The target was the chloroplastic 50S ribosomal protein L21 from a eukaryote.

Target sequence: MSDITNEESHVHDYAILEISGKQFWIEKEKYYDFNYIPLSDLGDKIIFNRILVLKDHNQFYLGQPFLKKVKIEGIILNHFKGPKTIVYKMNPKKKTRKKYGHRQFYTRVFINSFLIL

Starting binder sequence: DNSVILNLSESDSNKIDRLFKKIAEGRAGKPGVDPNDMMVLLVTLLRAIAGEGLSLKESKEFLEPYRQYMSEETFQEYVDVAEVNVRKMKELQ

Backbone model:
């Protein structure tokens, strides 16, 4: 009985993709928040092509460094700002800190499908 | 066309799946360690499995400089992935 819970939920499709120097675990039919993607509007389809790893039906595909025959299709859901952070800059001559506010922009993307060519 | 395929048992695949997920959830490194570095480490190990067929000793030596950035439990998880590679090489011989 408990074995069903342990085994049936551990094997599923996913990918590891790279965006802006960061690596992300991506599953189909879920959304993820990435650094802002300029020139994109709500409902737009986007294609991720920097795919490091694909797990499909118990098969691992490894890119060298990227899988050339795999694309991931996403749909833009929203753009939003994250929480405000404070950035300090030091003036070397005066040994002072200057405080700046910063809010990181994000794009929420729904992962629609893995396209294996 | 340059993709490399690892043909693993379900049990061995689950070890890799669990570690990738642990890293993605930010649970693999000690506080202050960049999860992206932990991810790159695993991808690099897997590429070595696919291309160079590192021995278990070589894989442990490769991992040892990174041991300080993770718990002993997490380090063992990386070693378990390296052990999968060693078994696959022996089966091919």
């Amino acid at each position: 009985m408990s074995d069903i819970t342990n085994e049936e939920s551990h094997v599923h499709d996913y990918a590891i993709l790279e965006i802006s120097g960061k690596q992300f675990w991506i599953e189909k039919e879920k959304y993820y928040d990435f650094n802002y993607i300029p020139l994109s509007d709500l409902g737009d389809k986007i294609i991720f092509n920097r795919i490091l790893v694909l797990k499909d039906h118990n098969q691992f595909y490894l890119g060298q460094p990227f899988l050339k025959k795999v694309k991931i299709e996403g749909i833009i859901l929203n753009h939003f700002k994250g929480p405000k952070t404070i950035v300090y800059k030091m003036n070397p001559k005066k040994k002072t800190r200057k405080k700046y506010g910063h809010r990181q922009f994000y794009t929420r993307v729904f992962i629609n499908s893995f396209l294996i060519l | 066309d340059n993709s490399v395929i690892l043909n693993l048992s379900e049990s061995d695949s689950n070890k890799i799946d669990r570690l990738f997920k642990k890293i993605a959830e930010g649970r693999a490194g000690k506080p202050g360690v960049d999860p992206n570095d932990m991810m790159v480490l695993l991808v690099t190990l897997l590429r070595a499995i696919a291309g160079e067929g590192l021995s278990l000793k070589e894989s442990k030596e490769f991992l040892e400089p990174y041991r300080q950035y993770m718990s002993e439990e997490t380090f063992q998880e990386y070693v378990d992935v390296a052990e999968v590679n060693v078994r696959k090489m022996k089966e091919l011989q």

Both the structures and the changes in binding described here were computed, not measured: each variant was judged by how favorably a structure prediction model scored its interface with the target.

Q68K: a worse binder, by the model's estimate, than the baseline, which at this point was the starting design. Q68 lay on the binder's third helix and had no steady contact with the target, and the lysine that replaced it had none either. The substitution exchanged a neutral polar side chain for a positively charged one away from the interface, and the contacts do not explain why the prediction fell. The starting design remained the baseline.

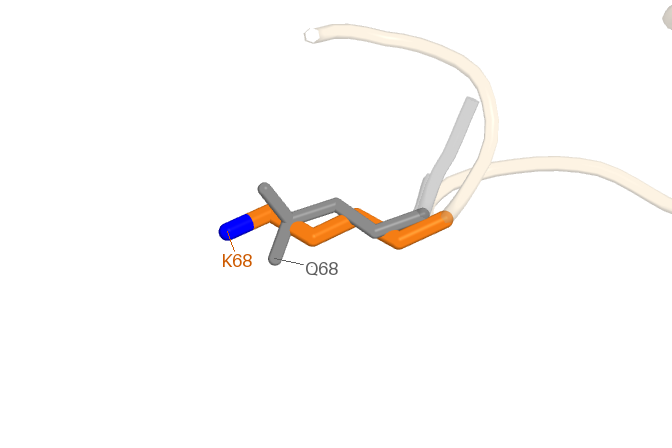
Q68K on the binder, with the old side chain in gray and the new one in orange; no residue of the target, which would be blue, is close enough to be drawn. In every panel, a dashed line is a polar contact in that particular model; the discussion ignores those that don't recur across predictions.

On this prediction, L8K would make binding much weaker. L8 sat in the loop between the binder's first strand and its first helix, where its side chain rested against F60 of the target. With lysine in its place the model no longer settled on a reliable placement of the residue, so no new contact can be described. A plausible reason is that a charged side chain is a poor substitute for a greasy one against an aromatic ring. The substitution was not kept.

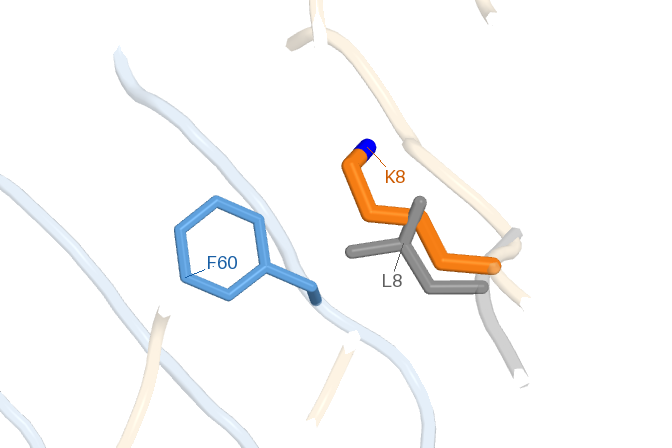
L8K beside F60 of the target.

Introduced into the baseline, F20E produced a large predicted loss in binding to the target. F20, on the binder's first helix, had been in contact with Y14, I16 and W25 of the target, a largely hydrophobic group. The glutamate that replaced it was not idle: it formed a hydrogen bond to Y14 and a salt bridge with K55, and still touched Y14 and W25. However, the contact with I16 was gone, the binder shifted in its pose, and its neighbor D17 lost both its hydrogen bond to Y14 and its packing there. Binder residues I23 and R27 moved into contact with W25 instead. The likely inference is that the new polar bonds did not make up for the loss of a large aromatic side chain from a hydrophobic site. F20 was retained.

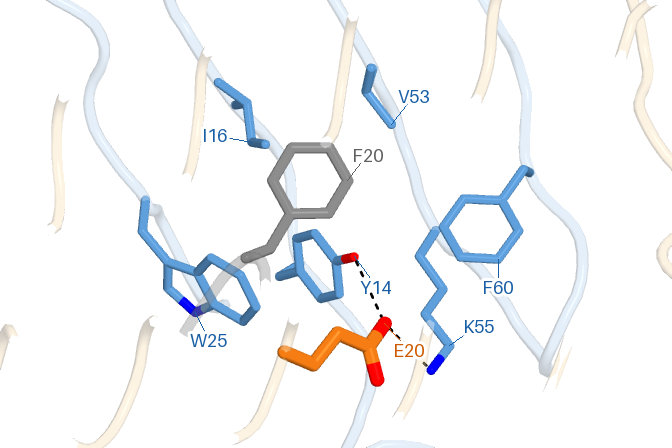
F20E among Y14, I16, W25, V53, K55 and F60 of the target.

Binding by the L8R mutant was predicted to trail that of the baseline by a wide margin. This was the same loop position as in L8K, and the leucine again gave up its place against F60 of the target. Here the model did place the new side chain, and the arginine kept a contact with F60. Elsewhere, F20 of the binder gained contact with F60 and R47 with Q64, while L6 lost its packing on L62. Since contact with F60 survived, contact alone was evidently not enough; the charge carried by both lysine and arginine may be what this spot tolerates poorly. The baseline stayed as it was.

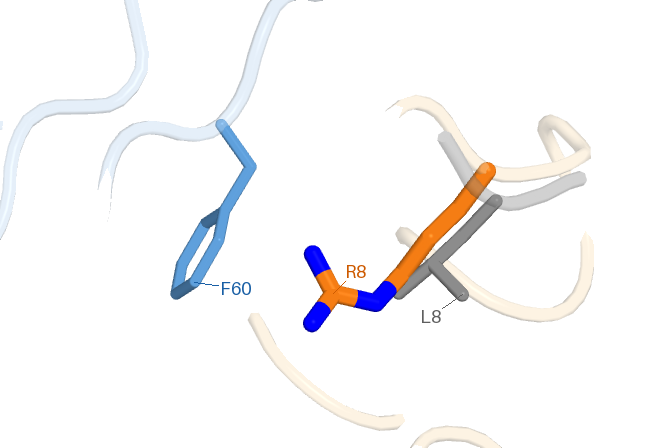
L8R beside F60 of the target.

Were the binder to take on L46N, the predicted result would be a severe loss of binding. L46 belonged to the binder's second helix and packed against L62 of the target, one hydrophobic side chain against another. No dependable position was found for the asparagine, so its contacts cannot be stated. Asparagine is smaller in its hydrophobic reach and polar, which probably suits a leucine neighbor badly. L46 was kept.

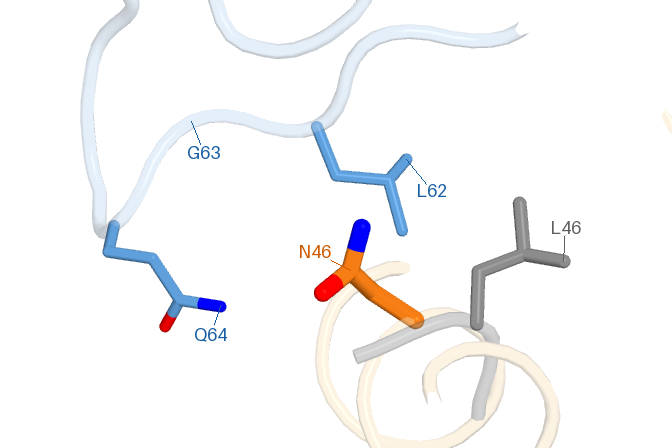
L46N laid onto the pose of the earlier design, near L62, G63 and Q64 of the target.

The binder was next altered by V43F, and its predicted grip on the target was thereby greatly loosened. V43, also on the second helix, had only a marginal contact with V53 of the target. The replacement was hydrophobic too, but considerably larger, and the model gave no trustworthy placement for it. Because the hydrophobic character was preserved, size is the more likely difficulty: the space beside V53 may not admit a phenylalanine ring. The valine remained in the baseline.

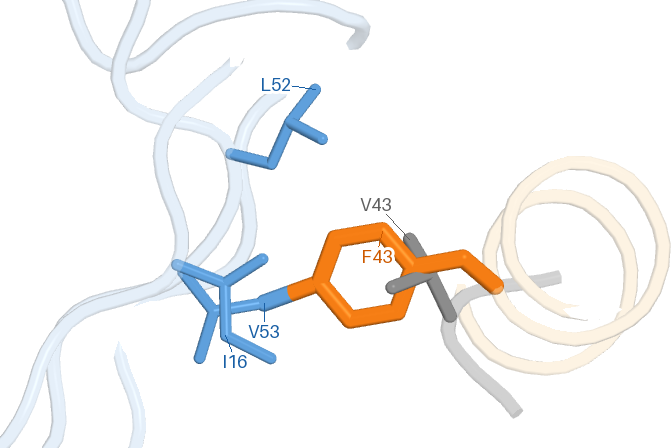
V43F near I16, L52 and V53 of the target.

E77M: a much better binder, according to the prediction. E77 was on the binder's fourth helix, clear of the target, and the methionine that took its place made no steady contact with the target either. The differences appeared elsewhere. The backbone of L8 paired with that of N58 on the target, and both F20 and L46 came into contact with F60. Against these gains, V4 no longer packed on Q64, nor L6 on L62. The substitution replaced a charged side chain with a hydrophobic one, but how a change so far from the interface would bring about these shifts is not shown by the contacts. E77M was carried forward, and the design containing it became the baseline.

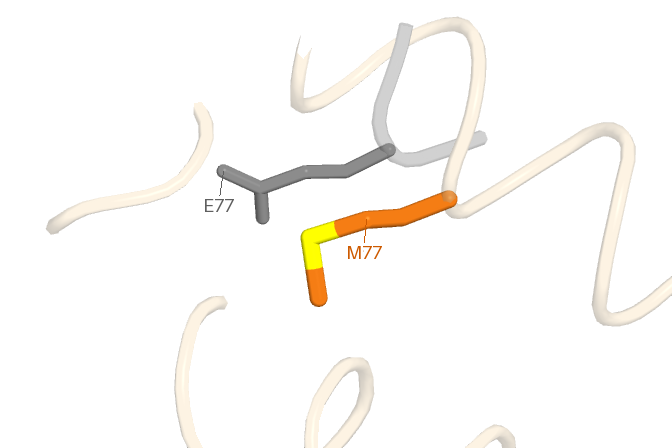
E77M on the binder's fourth helix, with no target residue close enough to be drawn.

On this prediction, R47D would make binding far weaker. R47, on the second helix, was among the most connected residues of the binder: its side chain formed hydrogen bonds to the backbone of G63 and P65 on the target, its own backbone formed another to Q64, and it packed on Q64 and P65. The aspartate could not be placed with any assurance. It is shorter than arginine and carries the opposite charge, so it probably could not reproduce those side-chain hydrogen bonds. The arginine was retained.

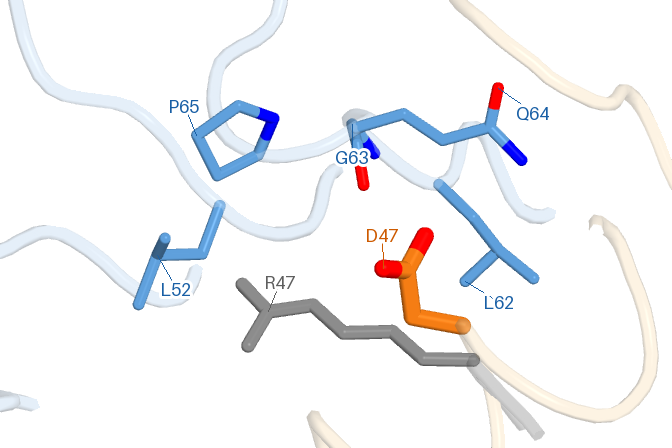
R47D near L52, L62, G63, Q64 and P65 of the target.

Introduced into the baseline, M39S produced a large loss in predicted binding to the target. M39 lay on the second helix, where it packed against I16 and Q23 of the target. The modelled position of the serine was too uncertain to interpret. Serine is small and polar, and would be expected to leave much of the methionine's hydrophobic contact with I16 unfilled. M39 stayed in the baseline.

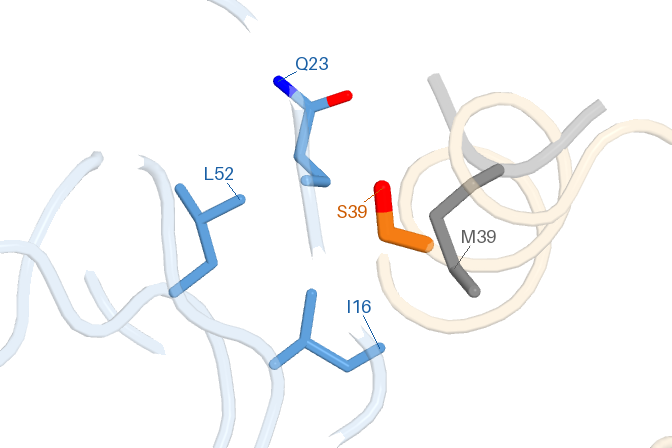
M39S near I16, Q23 and L52 of the target.

Binding by the N36S mutant was predicted to trail that of the baseline, though less drastically than in the mutant before it. N36 stood on the second helix and used its side chain to form hydrogen bonds to Q23 of the target, including one to that residue's backbone, while packing on K22. The serine retained only faint contact with K22 and Q23, and the hydrogen bonds disappeared. Serine can also form hydrogen bonds, but its side chain is shorter, which may have left it out of reach. The asparagine was kept.

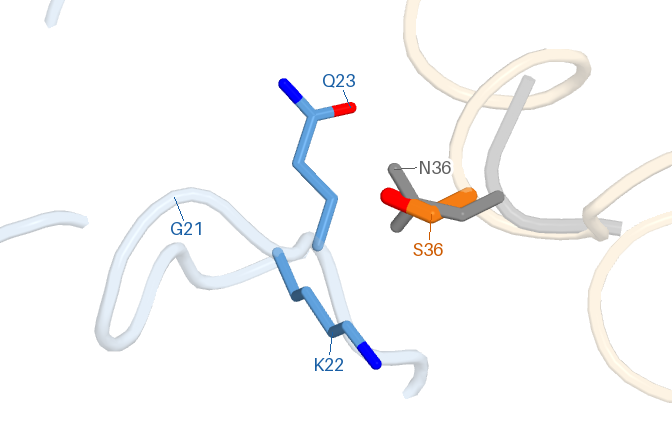
N36S near G21, K22 and Q23 of the target.

Were the binder to take on S13H, the predicted result would be a marked loss of binding. S13, on the first helix, formed a hydrogen bond to K55 of the target. Histidine gave this up in favor of a hydrogen bond to the backbone of N58 and packing against the same residue. Other parts of the interface suffered: the backbone pairing between L8 and N58 was lost, as were the contact of L46 with F60 and the backbone hydrogen bond from R47 to Q64. I5 gained only a contact with Q59. The bulkier histidine perhaps crowded the region around N58, at the expense of the L8 pairing. The serine remained.

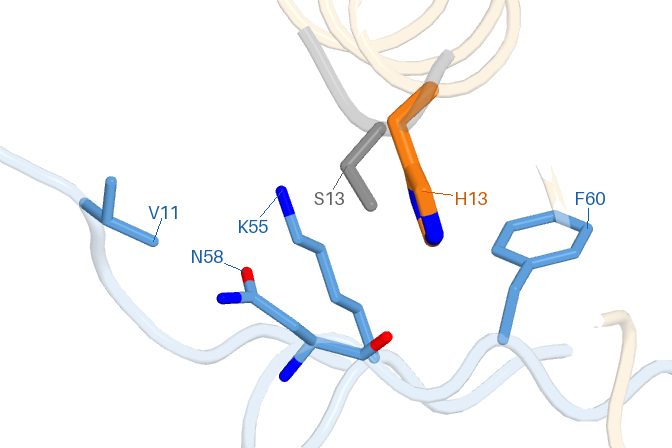
S13H near V11, K55, N58 and F60 of the target.

The binder was then altered by S3Y, and its predicted grip on the target was thereby kept about as it was. S3 was in the loop at the start of the binder, where it grazed several target residues, L62, G63, Q64, F66, L67 and K68, without packing firmly on any. The tyrosine packed on L67, and the neighboring N2 gained a backbone pairing with Q64. An aromatic ring against a leucine is reasonable chemistry, yet these additions brought no clear predicted benefit, and the contacts do not show what offset them. The substitution was not carried forward.

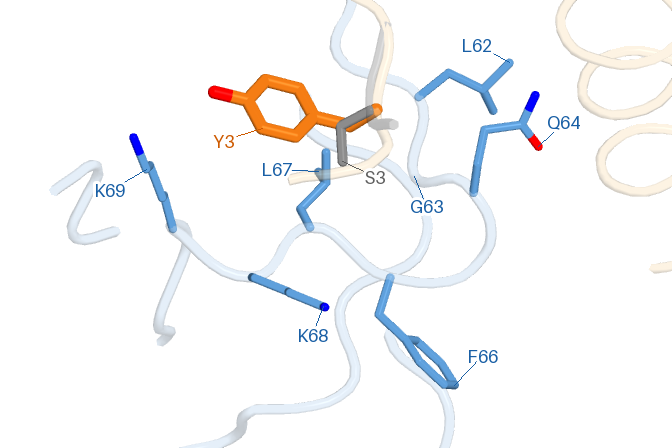
S3Y near L62, G63, Q64, F66, L67, K68 and K69 of the target.

S3E: a far worse binder, as modelled, than the baseline. At the same loop position, glutamate made only slight contact with Y61, L62 and L67 of the target. N2 moved its packing from Q64 to K68, L6 regained contact with L62, and N7 came to rest on Q59, but F20 and L46 both lost their contacts with F60. Charge alone would have suggested a favorable outcome for an acidic residue near K68, yet no salt bridge formed. The lost contacts with F60 are consistent with the weaker prediction, although how a substitution in this loop led to them is unclear. The serine was kept.

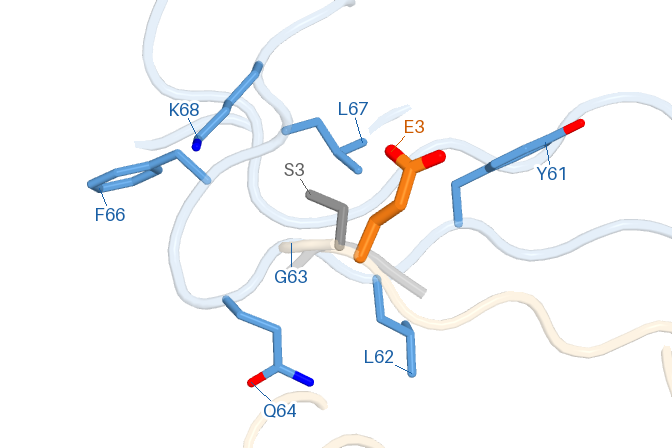
S3E near Y61, L62, G63, Q64, F66, L67 and K68 of the target.

On this prediction, R47Q would make binding stronger, by a clear margin. The position was the one tested by R47D. The glutamine preserved the hydrogen bonds from the side chain to the backbone of G63 and P65, as well as the backbone hydrogen bond to Q64, and exchanged the packing on Q64 and P65 for packing on L62. Nearby, V40 came into contact with Q23 and V43 with L52, while M39 gave up its contact with Q23. It appears that a neutral polar side chain can serve here without the arginine's positive charge. R47Q was carried forward, and the baseline now held both E77M and R47Q.

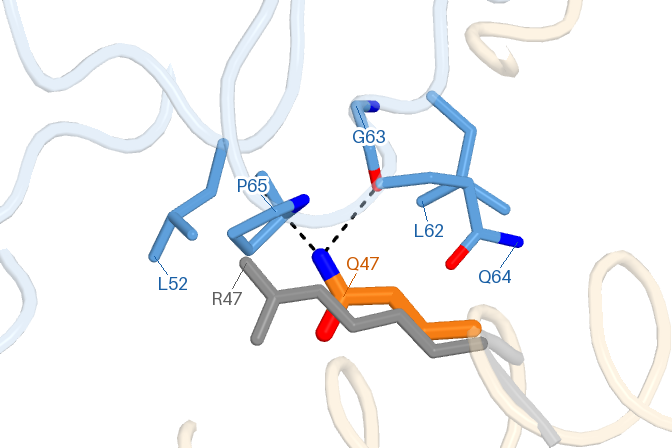
R47Q near L52, L62, G63, Q64 and P65 of the target.

Introduced into the baseline, L6S produced a large predicted loss in binding to the target. L6 was on the binder's first strand, its backbone paired with that of F60 and its side chain packed on the same residue. The serine came only loosely near N58, Q59 and F60, and the backbone pairing with F60 was gone. So was the pairing between V4 and L62, along with the contact of N2 with Q64. A small polar side chain probably offered too little hydrophobic surface to hold the strand against F60. L6 was retained.

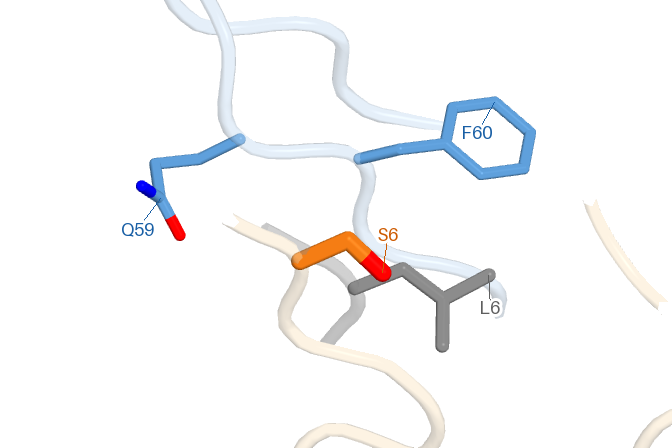
L6S near Q59 and F60 of the target.

Binding by the D17N mutant was predicted to resemble that of the baseline. D17, on the first helix, had a hydrogen bond to Y14 of the target and a salt bridge with K55, and packed on both. The asparagine kept the hydrogen bond and both packing contacts and added one with V11, but, being uncharged, it could not keep the salt bridge. The retained and added contacts may have compensated for that loss. The aspartate stayed in place.

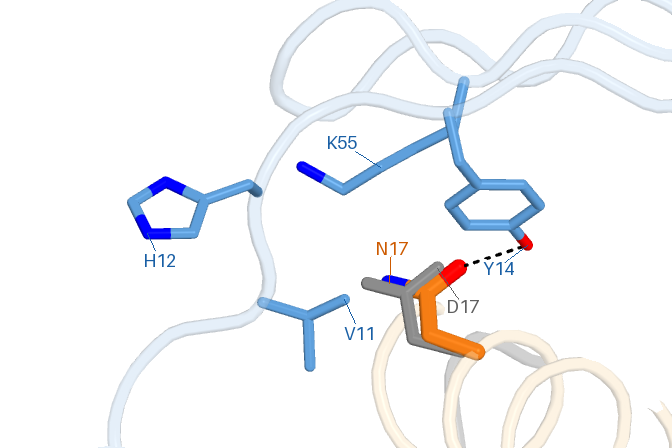
D17N near V11, H12, Y14 and K55 of the target.

The best design overall was therefore the starting binder with E77M and R47Q, predicted to bind far better than the design from which it came.

Final binder sequence: DNSVILNLSESDSNKIDRLFKKIAEGRAGKPGVDPNDMMVLLVTLLQAIAGEGLSLKESKEFLEPYRQYMSEETFQMYVDVAEVNVRKMKELQ

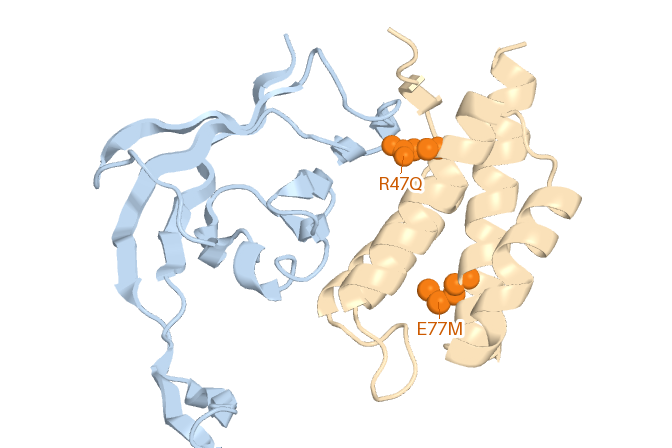
The whole final complex, with the target in pale blue, the binder in pale orange and the side chains that differ from the start shown as orange spheres.

Taken together, the predictions favored a binder that presented hydrophobic side chains to the strands of this target and placed polar ones at the edges. On the first strand and the loop after it, L6 and L8 met F60; serine at the former, and lysine or arginine at the latter, were all strongly disfavored. On the first helix, F20 filled the site formed by Y14, I16 and W25, where an aromatic residue was favored over glutamate even though the acid found a salt bridge. On the second helix, M39 and L46 called for hydrophobic side chains against I16 and L62, whereas position 43 called for one no larger than valine, as far as the single test there can show.

Polar positions were more particular. Position 47 favored a neutral side chain able to form hydrogen bonds to the backbone of G63 and P65: glutamine was preferred to arginine, and aspartate was to be avoided. Asparagine suited position 36, next to K22 and Q23, better than serine did, and serine suited position 13 better than histidine. At position 17, aspartate and asparagine were predicted to do about equally well, so the salt bridge with K55 seemed dispensable provided the hydrogen bond to Y14 remained. Position 3 accepted serine or tyrosine but not glutamate. Finally, positions 68 and 77 mattered in the predictions without touching the target: methionine was strongly favored over glutamate at 77, and glutamine over lysine at 68, for reasons the contacts leave open.